# A minibinder against the Hcp tube protein

The binder covers a surface of Hcp, the tube protein of the bacterial type VI secretion system, that consists mostly of loops, with exposed hydrophobic side chains lying beside acidic ones. All structures and binding effects described here are computed, and none is an experimental result.

The target sequence is: MAVNTYLKFAEPTITGESVDPEHIGEIHVLSWSHSFNQPAKATRSSAGGGTVEHANHGDFTFSKYLDAATDDLLKYCWNGKQIGKATLRCYRGDGEGAAILYLQIDLEDIIVSNISIGGGAGDLPTESISLAYGKVTYSYTAQTGLTGDADRRQPVSHDLIKGVVL

The 77-residue binder starts as: DDDDDDEEEREELQKLLRKVLKEIKKYMPDYYEKLYEYLKKKMDDNGNVKFIDNLSMRYFIERLKDILKKYKLKQQQ

Modelled complex:
């Protein structure tokens, strides 16, 4: 069963071409990646001291086919204006044809930091897009194998502007 | 020139899209209403739905066909 991932922008709305009944007009995401690193410093001391630094965030990167959202994303990349919110929703199949939400990533105060567009003969062009953000929230929902009930976990967030991790 | 061939294909794809939408309206009217609200934002004065190119339009149509096919199989249960 194919598993689908959708990205929705708000403030403003940026419209893609998803026809999924629950995600009409959203962006159908082909792939995504997101990374973080915490520098380990040789100067950490045994006295419990050390530099208190929050992790470095890589931009959130995703790919899509060229679609109706391309124009707006290009404009925001070129003009450097902020998009207020983006919500990534990842689904997996349950073997019965139903889609189960297992991961949601929310981004706030977004800058389109990179767009790479590539085309080949006979195929729809693909795009790789990077989003810098002021805040990110990860929400994971586990599926319990015993009952099939969702195990909703507390979201985790990092507000880069305020320097707050929750 | 490639423009003339592209225009003929675009017209055929618009006709195919309308045919698929007619079937979606028949079998999945609630979905059609939501889908139409999205599509009318992309329509020109002639009722044609704008796409970046013919390949994009073919992908969109195939996704609609897949949704309709999935619905029809579910109704056979």
């Amino acid at each position: 069963m194919a598993v689908n991932t959708y990205l929705k922008f708000a403030e403003p709305t940026i419209t893609g071409e998803s026809v999924d009944p629950e995600h009409i007009g959203e962006i159908h995401v082909l792939s995504w990646s997101h990374s973080f690193n915490q520098p380990a410093k040789a100067t950490r001391s045994s006295a419990g001291g050390g530099t208190v630094e929050h992790a470095n965030h890589g931009d959130f990167t995703f790919s899509k086919y060229l679609d109706a959202a391309t124009d707006d994303l290009l404009k925001y990349c070129w003009n450097g204006k902020q998009i207020g919110k983006a919500t990534l929703r990842c689904y997996r199949g349950d073997g019965e044809g139903a889609a189960i939400l297992y991961l949601q990533i929310d981004l706030e105060d977004i800058i389109v930091s990179n767009i790479s567009i590539g085309g080949g003969a006979g195929d729809l062009p693909t795009e790789s897009i990077s989003l810098a953000y002021g805040k990110v929230t990860y929400s994971y929902t586990a599926q319990t194998g015993l009952t099939g009930d969702a195990d909703r976990r507390q979201p985790v967030s990092h507000d880069l502007i305020k320097g707050v991790v929750l | 020139d490639d423009d003339d061939d592209d225009e003929e294909e675009r017209e055929e794809l618009q006709k195919l899209l309308r045919k698929v939408l007619k079937e979606i309206k028949k079998y999945m009217p609630d979905y059609y209403e939501k889908l139409y609200e999205y599509l009318k934002k992309k329509m020109d004065d002639n009722g044609n739905v704008k796409f970046i190119d013919n390949l994009s339009m073919r992908y969109f149509i195939e996704r609609l066909k897949d949704i309709l096919k999935k619905y029809k199989l579910k109704q056979q249960q």

Helices 2 and 3 of the binder meet the target loop running from Thr15 to Gly25. Helix 3 and the loop before it also reach target Tyr65 to Asp67, Asp123 and Leu124. Each step makes substitutions in the best design so far and is compared with it. Below, residues belong to the binder unless assigned to the target.

## Around target Glu17 and Val19

The first step, K42R, L64Y and K70Y, is predicted to weaken binding greatly. In the starting design, Lys42 of helix 2 forms a salt bridge with target Glu17, while in helix 3 Leu64 rests on target Val19 and Lys70 has no regular partner. Arginine preserves the charge, but tyrosine may be too bulky at 64. The variant cannot be placed reliably, so this is only an inference.

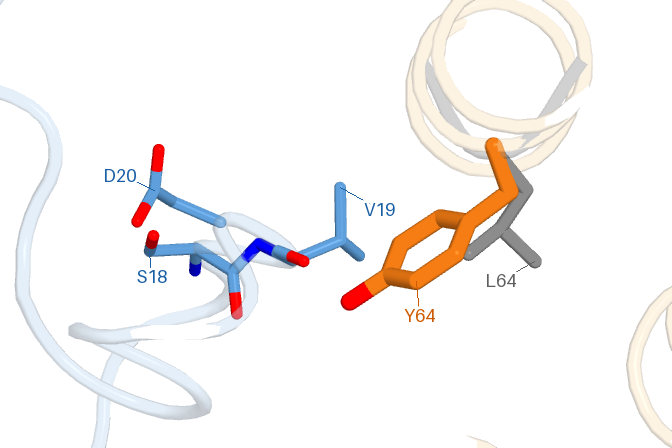
L64Y overlaid on the earlier pose near target Ser18, Val19 and Asp20, with the old side chain gray, the new one orange and target residues blue. Dashes in these pictures mark polar contacts in a single prediction; the text counts only contacts that most of the models share.

E11K, N48Y and R63Q together bring a predicted gain and are carried forward. Positions 11, in helix 1, and 48, in a loop, make no lasting target contact. In helix 3, Arg63 only grazes target Glu17, Val19 and His28, whereas Gln63 settles against Val19. A shorter, neutral side chain may suit that hydrophobic neighbour, although its contribution is not isolated and Ile67 loses contact with target Pro21.

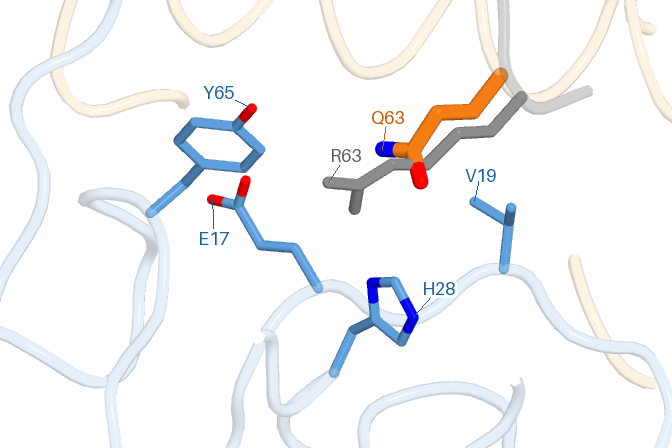
R63Q with target Glu17, Val19, His28 and Tyr65.

Combining L55Q and S56R in helix 3 leaves the score essentially unchanged, and the pair is not kept. Gln55 touches target Leu124, as leucine does, and adds a hydrogen bond to the backbone of target Asp123. Arg56 replaces serine's hydrogen bond to target Glu17 with a salt bridge and reaches target Leu66 and Asp67. The cost of shielding polar groups from water may offset these new bonds.

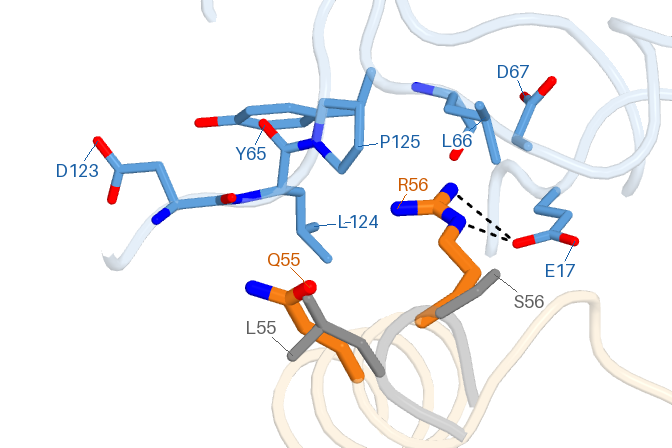
S56R and L55Q with target Glu17, Leu66, Asp67, Asp123 and Leu124.

A large predicted loss follows K34H, F51K and Q63F. Lys34 of helix 2 lies at the edge of target Pro21 and Ile24, Phe51 in the loop brushes target Glu17, and Gln63 meets target Val19. A ring at 63 could crowd the interface, or losing Phe51 could loosen the binder's fold, but no dependable pose emerges to test either idea.

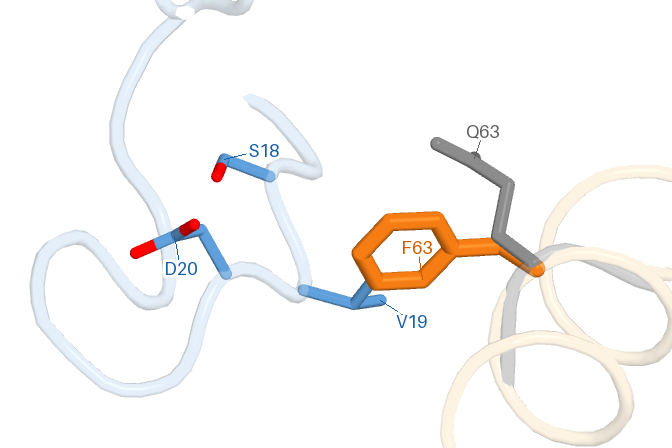
Q63F overlaid on the earlier pose beside target Ser18, Val19 and Asp20.

## Helix 2 and the patch at target Ile24

With L35V and Y38G, both in helix 2, the design is far inferior by the score. Leu35 ordinarily contacts target Ile24, while Tyr38 covers target Thr15, Ile24 and Gly25 and hydrogen-bonds to the backbone of Gly16. The variant's position is uncertain, but shrinking both side chains plausibly empties this patch, and glycine also tends to destabilize helices.

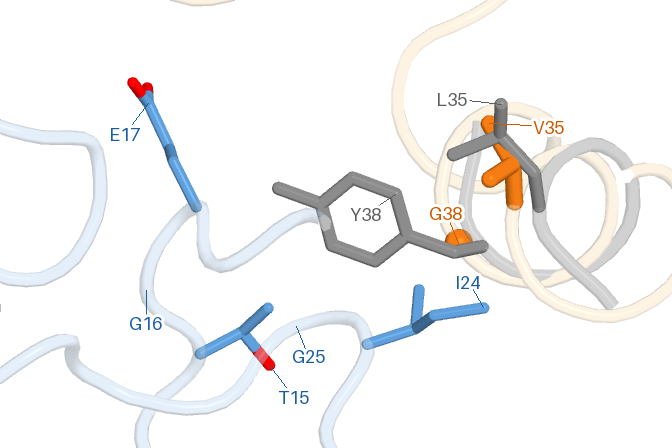
Y38G and L35V overlaid on the earlier pose near target Thr15, Gly16, Ile24 and Gly25.

L35M, Y38D and I67L are predicted to diminish binding sharply, and the model finds no convincing complex. The substitutions at 35 and at 67, which touches target Val19 from helix 3, remain hydrophobic. Aspartate at 38 is the likelier problem, since it trades a broad ring for a negative charge near target Glu17.

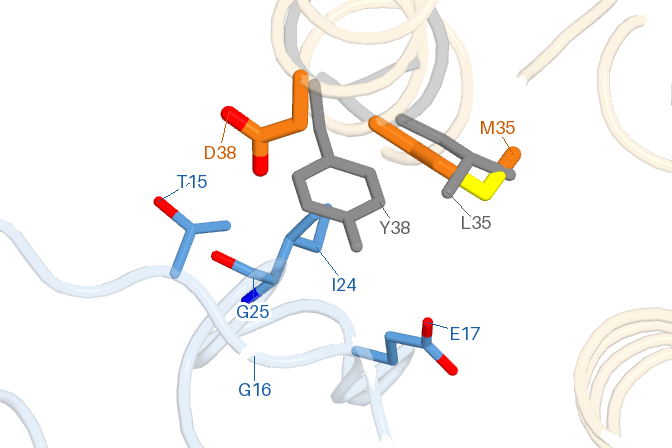
Y38D and L35M overlaid on the earlier pose near target Thr15, Glu17, Ile24 and Gly25.

The next step, Y38F, S56R and F60I, is predicted to boost binding greatly and becomes the best design so far. Phe38 gives up tyrosine's hydrogen bond and its contact with target Thr15, and lies against target Glu17, Ile24 and Gly25. Arg56 now forms salt bridges with both target Glu17 and Asp67. In helix 3, Ile60 retains phenylalanine's contact with target Val19 but leaves Glu17, perhaps making room for the arginine.

Nearby, Leu35 gains target Val19 as Gln63 loses it, Lys42 adds packing against target Glu17, and Tyr59 hydrogen-bonds to target His28. Because S56R brings no net gain when paired with L55Q, the credit belongs to this combination as a whole.

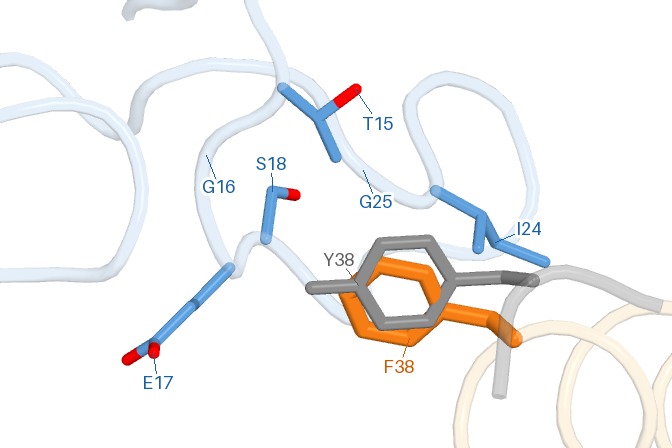
Y38F with target Thr15, Gly16, Glu17, Ile24 and Gly25.

D4E in helix 1 and E33V in helix 2 make no appreciable difference to the score and are set aside. Neither position engages the target consistently, before or after.

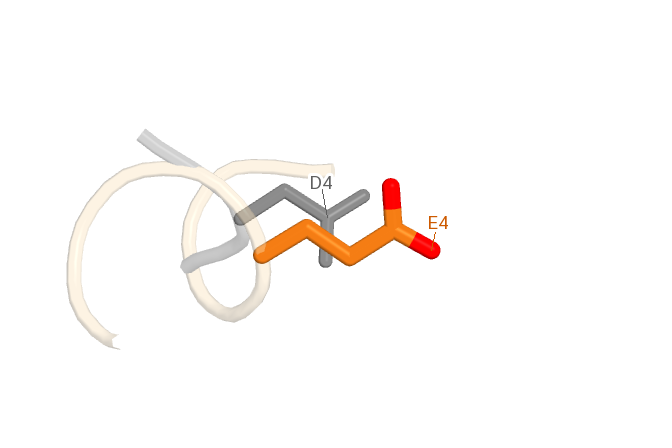
D4E, with no target residue near enough to be drawn.

## Helix 3 and the loop at target Leu124

D1S, D44E and L55Q produce a predicted loss. The two loop positions make no persistent contact. Leu55 lies along target Gly122, Asp123 and Leu124, and Gln55 keeps the latter two contacts while hydrogen-bonding to the Gly122 backbone. Arg56 also adds packing on target Glu17. The contacts do not explain the decline, though neither variant carrying Gln55 comes out ahead for its extra bond.

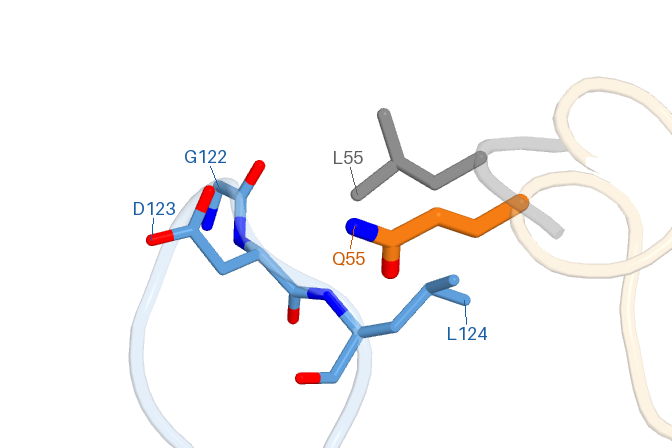
L55Q with target Gly122, Asp123 and Leu124.

The pair K42Q and Y59R is inferior by the score. Neutral Gln42 loses the salt bridge and packing with target Glu17. Arg59 still touches target Tyr65 and Leu124 but lacks tyrosine's hydrogen bond to target His28, and Arg56 loses its bridge to target Asp67. Weaker pairing with the target's acids is a plausible cause.

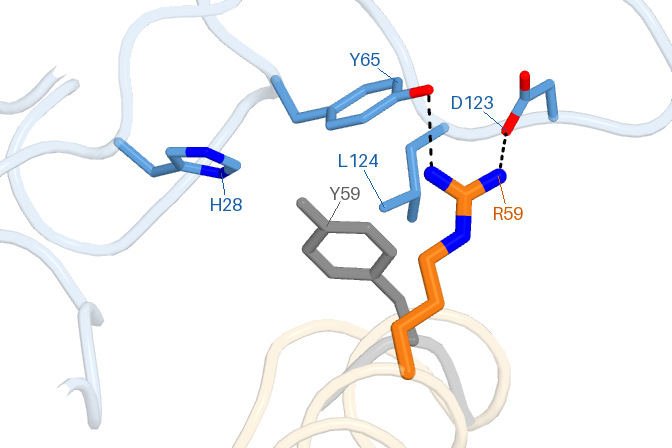
Y59R with target His28, Tyr65, Asp123 and Leu124.

Binding is predicted to weaken greatly with F38M, R56Q and Y59K. Met38 moves off target Ile24 and Gly25 toward Val19, and Gln56 forfeits both salt bridges, touching only target Leu124. Lys59 pairs with target Asp123 but abandons His28 and Tyr65. One new salt bridge and some added contacts around target Val19 and Ile24 apparently cannot replace two rings and the arginine.

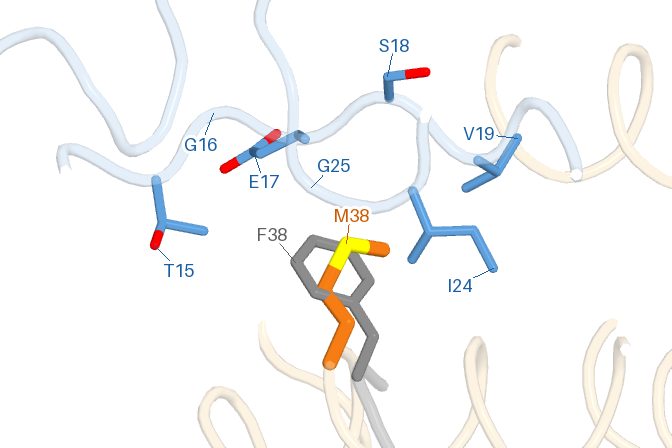
F38M with target Glu17, Val19, Ile24 and Gly25.

K42A, F51Y and L55F also give a large predicted loss. Ala42 and Tyr51 both lose hold of target Glu17, and Phe55, despite its size, keeps only target Leu124. Arg56 exchanges its salt bridge with target Asp67 for packing there and a backbone hydrogen bond to target Leu66. Ile52 slips off that leucine and Tyr59 off target Tyr65, suggesting a disturbance across the interface.

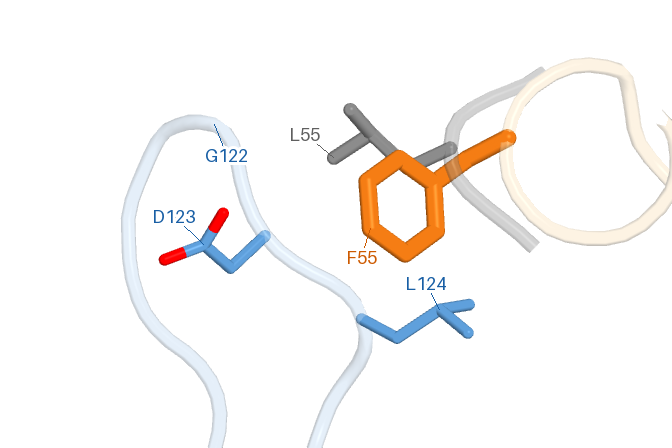
L55F with target Gly122, Asp123 and Leu124.

## Along the target loop from Glu17 to Gly25

E7K, F38H and D53F make the design much inferior by the score. Position 7, in helix 1, stays clear of the target. The smaller, more polar His38 retains only target Ile24. In the loop, Phe53 reaches target Leu124 and Pro125, where aspartate makes little contact, but Arg56 loses its bridge to target Asp67. The added surface seems not to repay these losses.

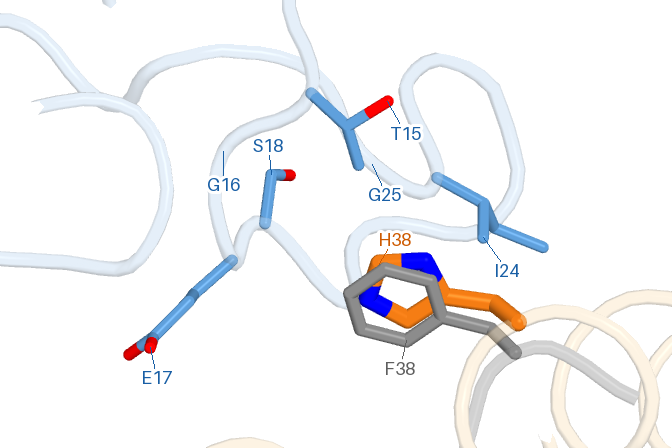
F38H with target Glu17, Ile24 and Gly25.

Together, Y31F and D53Y are predicted to diminish binding greatly. In helix 2, Phe31 still meets target Pro21 and Ile24, but without a hydroxyl it cannot bond to the backbone of target Val19. Tyr53 contacts target Leu66 and Leu124, and the bridge from Arg56 to target Asp67 again disappears. Either the missing hydroxyl or a disruptive ring at 53 could be responsible.

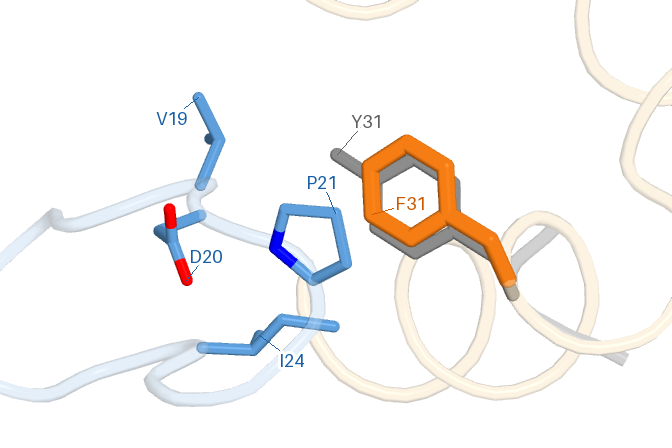
Y31F with target Val19, Pro21 and Ile24.

Y31M, Y59F and L64F bring a steep predicted loss, with no trustworthy pose. They remove the hydroxyls that bond to target Val19 and His28 and enlarge the side chain facing Val19. As with L64Y, crowding at 64 is possible but unproven.

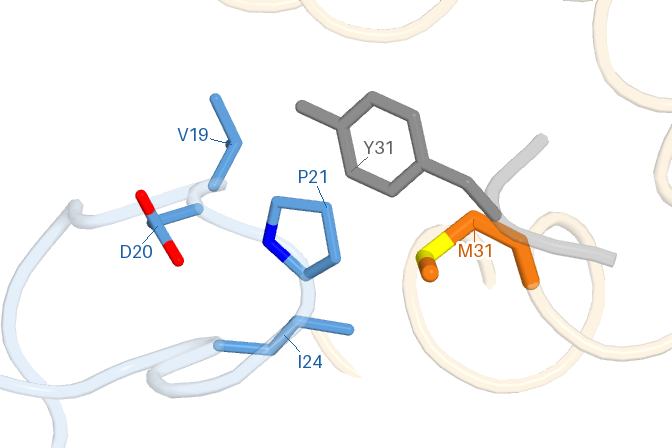
Y31M overlaid on the earlier pose near target Val19, Pro21 and Ile24.

The step combining K42H, L55V and L64I is predicted to weaken binding. Histidine, shorter than lysine and mostly neutral, no longer engages target Glu17. The smaller Val55 reaches target Leu124 but misses Gly122 and Asp123. Ile64 preserves the contact with target Val19, so suspicion falls on the other two.

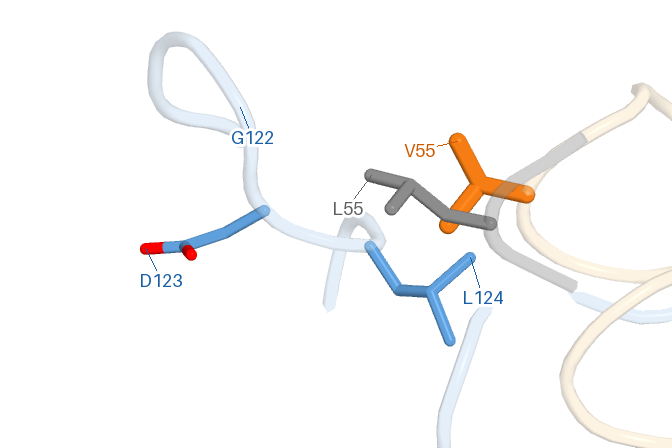
L55V with target Gly122, Asp123 and Leu124.

R10F with L64I is predicted to strengthen binding, and both are kept. Position 10, in helix 1, has no stable target contact in either form. Ile64 rests on target Val19 as leucine does, while Ile60 loses that contact. The contacts offer no clear reason for the gain, which could come from either substitution.

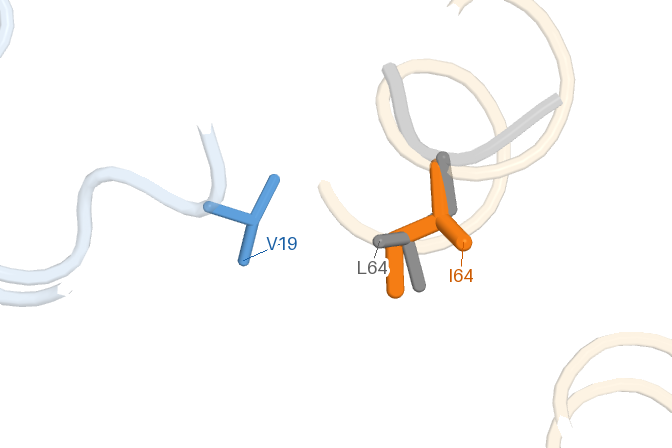
L64I with target Val19.

## The interface as a whole

This last variant is the best overall, far superior by the score to the start, with a confidently modelled interface. It carries R10F, E11K, Y38F, N48Y, S56R, F60I, R63Q and L64I.

Its sequence is: DDDDDDEEEFKELQKLLRKVLKEIKKYMPDYYEKLYEFLKKKMDDNGYVKFIDNLRMRYIIEQIKDILKKYKLKQQQ

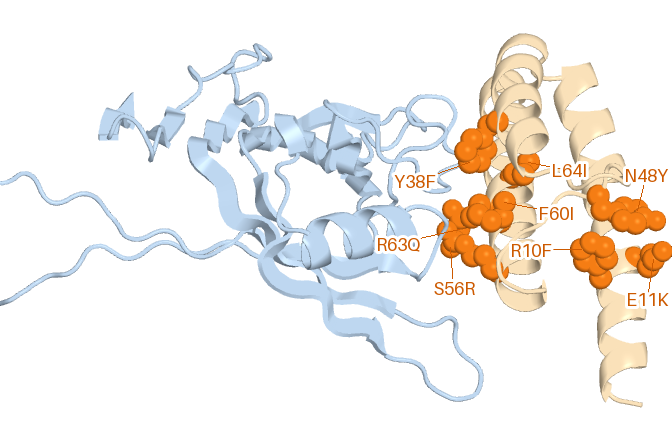
The final complex, with the target pale blue, the binder pale orange and side chains that differ from the start as orange spheres.

The predictions favor positive charges facing the target's acids: Lys42 at Glu17, and Arg56 spanning Glu17 and Asp67. They favor Phe38 over target Ile24 and Gly25, and Tyr31 beside target Pro21, with its hydroxyl on the Val19 backbone. Aliphatic side chains at 35, 64 and 67 surround that valine. Across the interface, Ile52 meets target Leu66 and Asp67, while Leu55 and Tyr59 cover target Leu124, with the tyrosine also on Tyr65.

Since substitutions come in groups, what to avoid is likewise an inference. The predictions disfavor designs with small, polar or flexible replacements at 38, neutral residues at 42, rings at 53 or 64, or replacements for Tyr31, Leu55 and Tyr59, particularly where the bridge from Arg56 to target Asp67 is lost.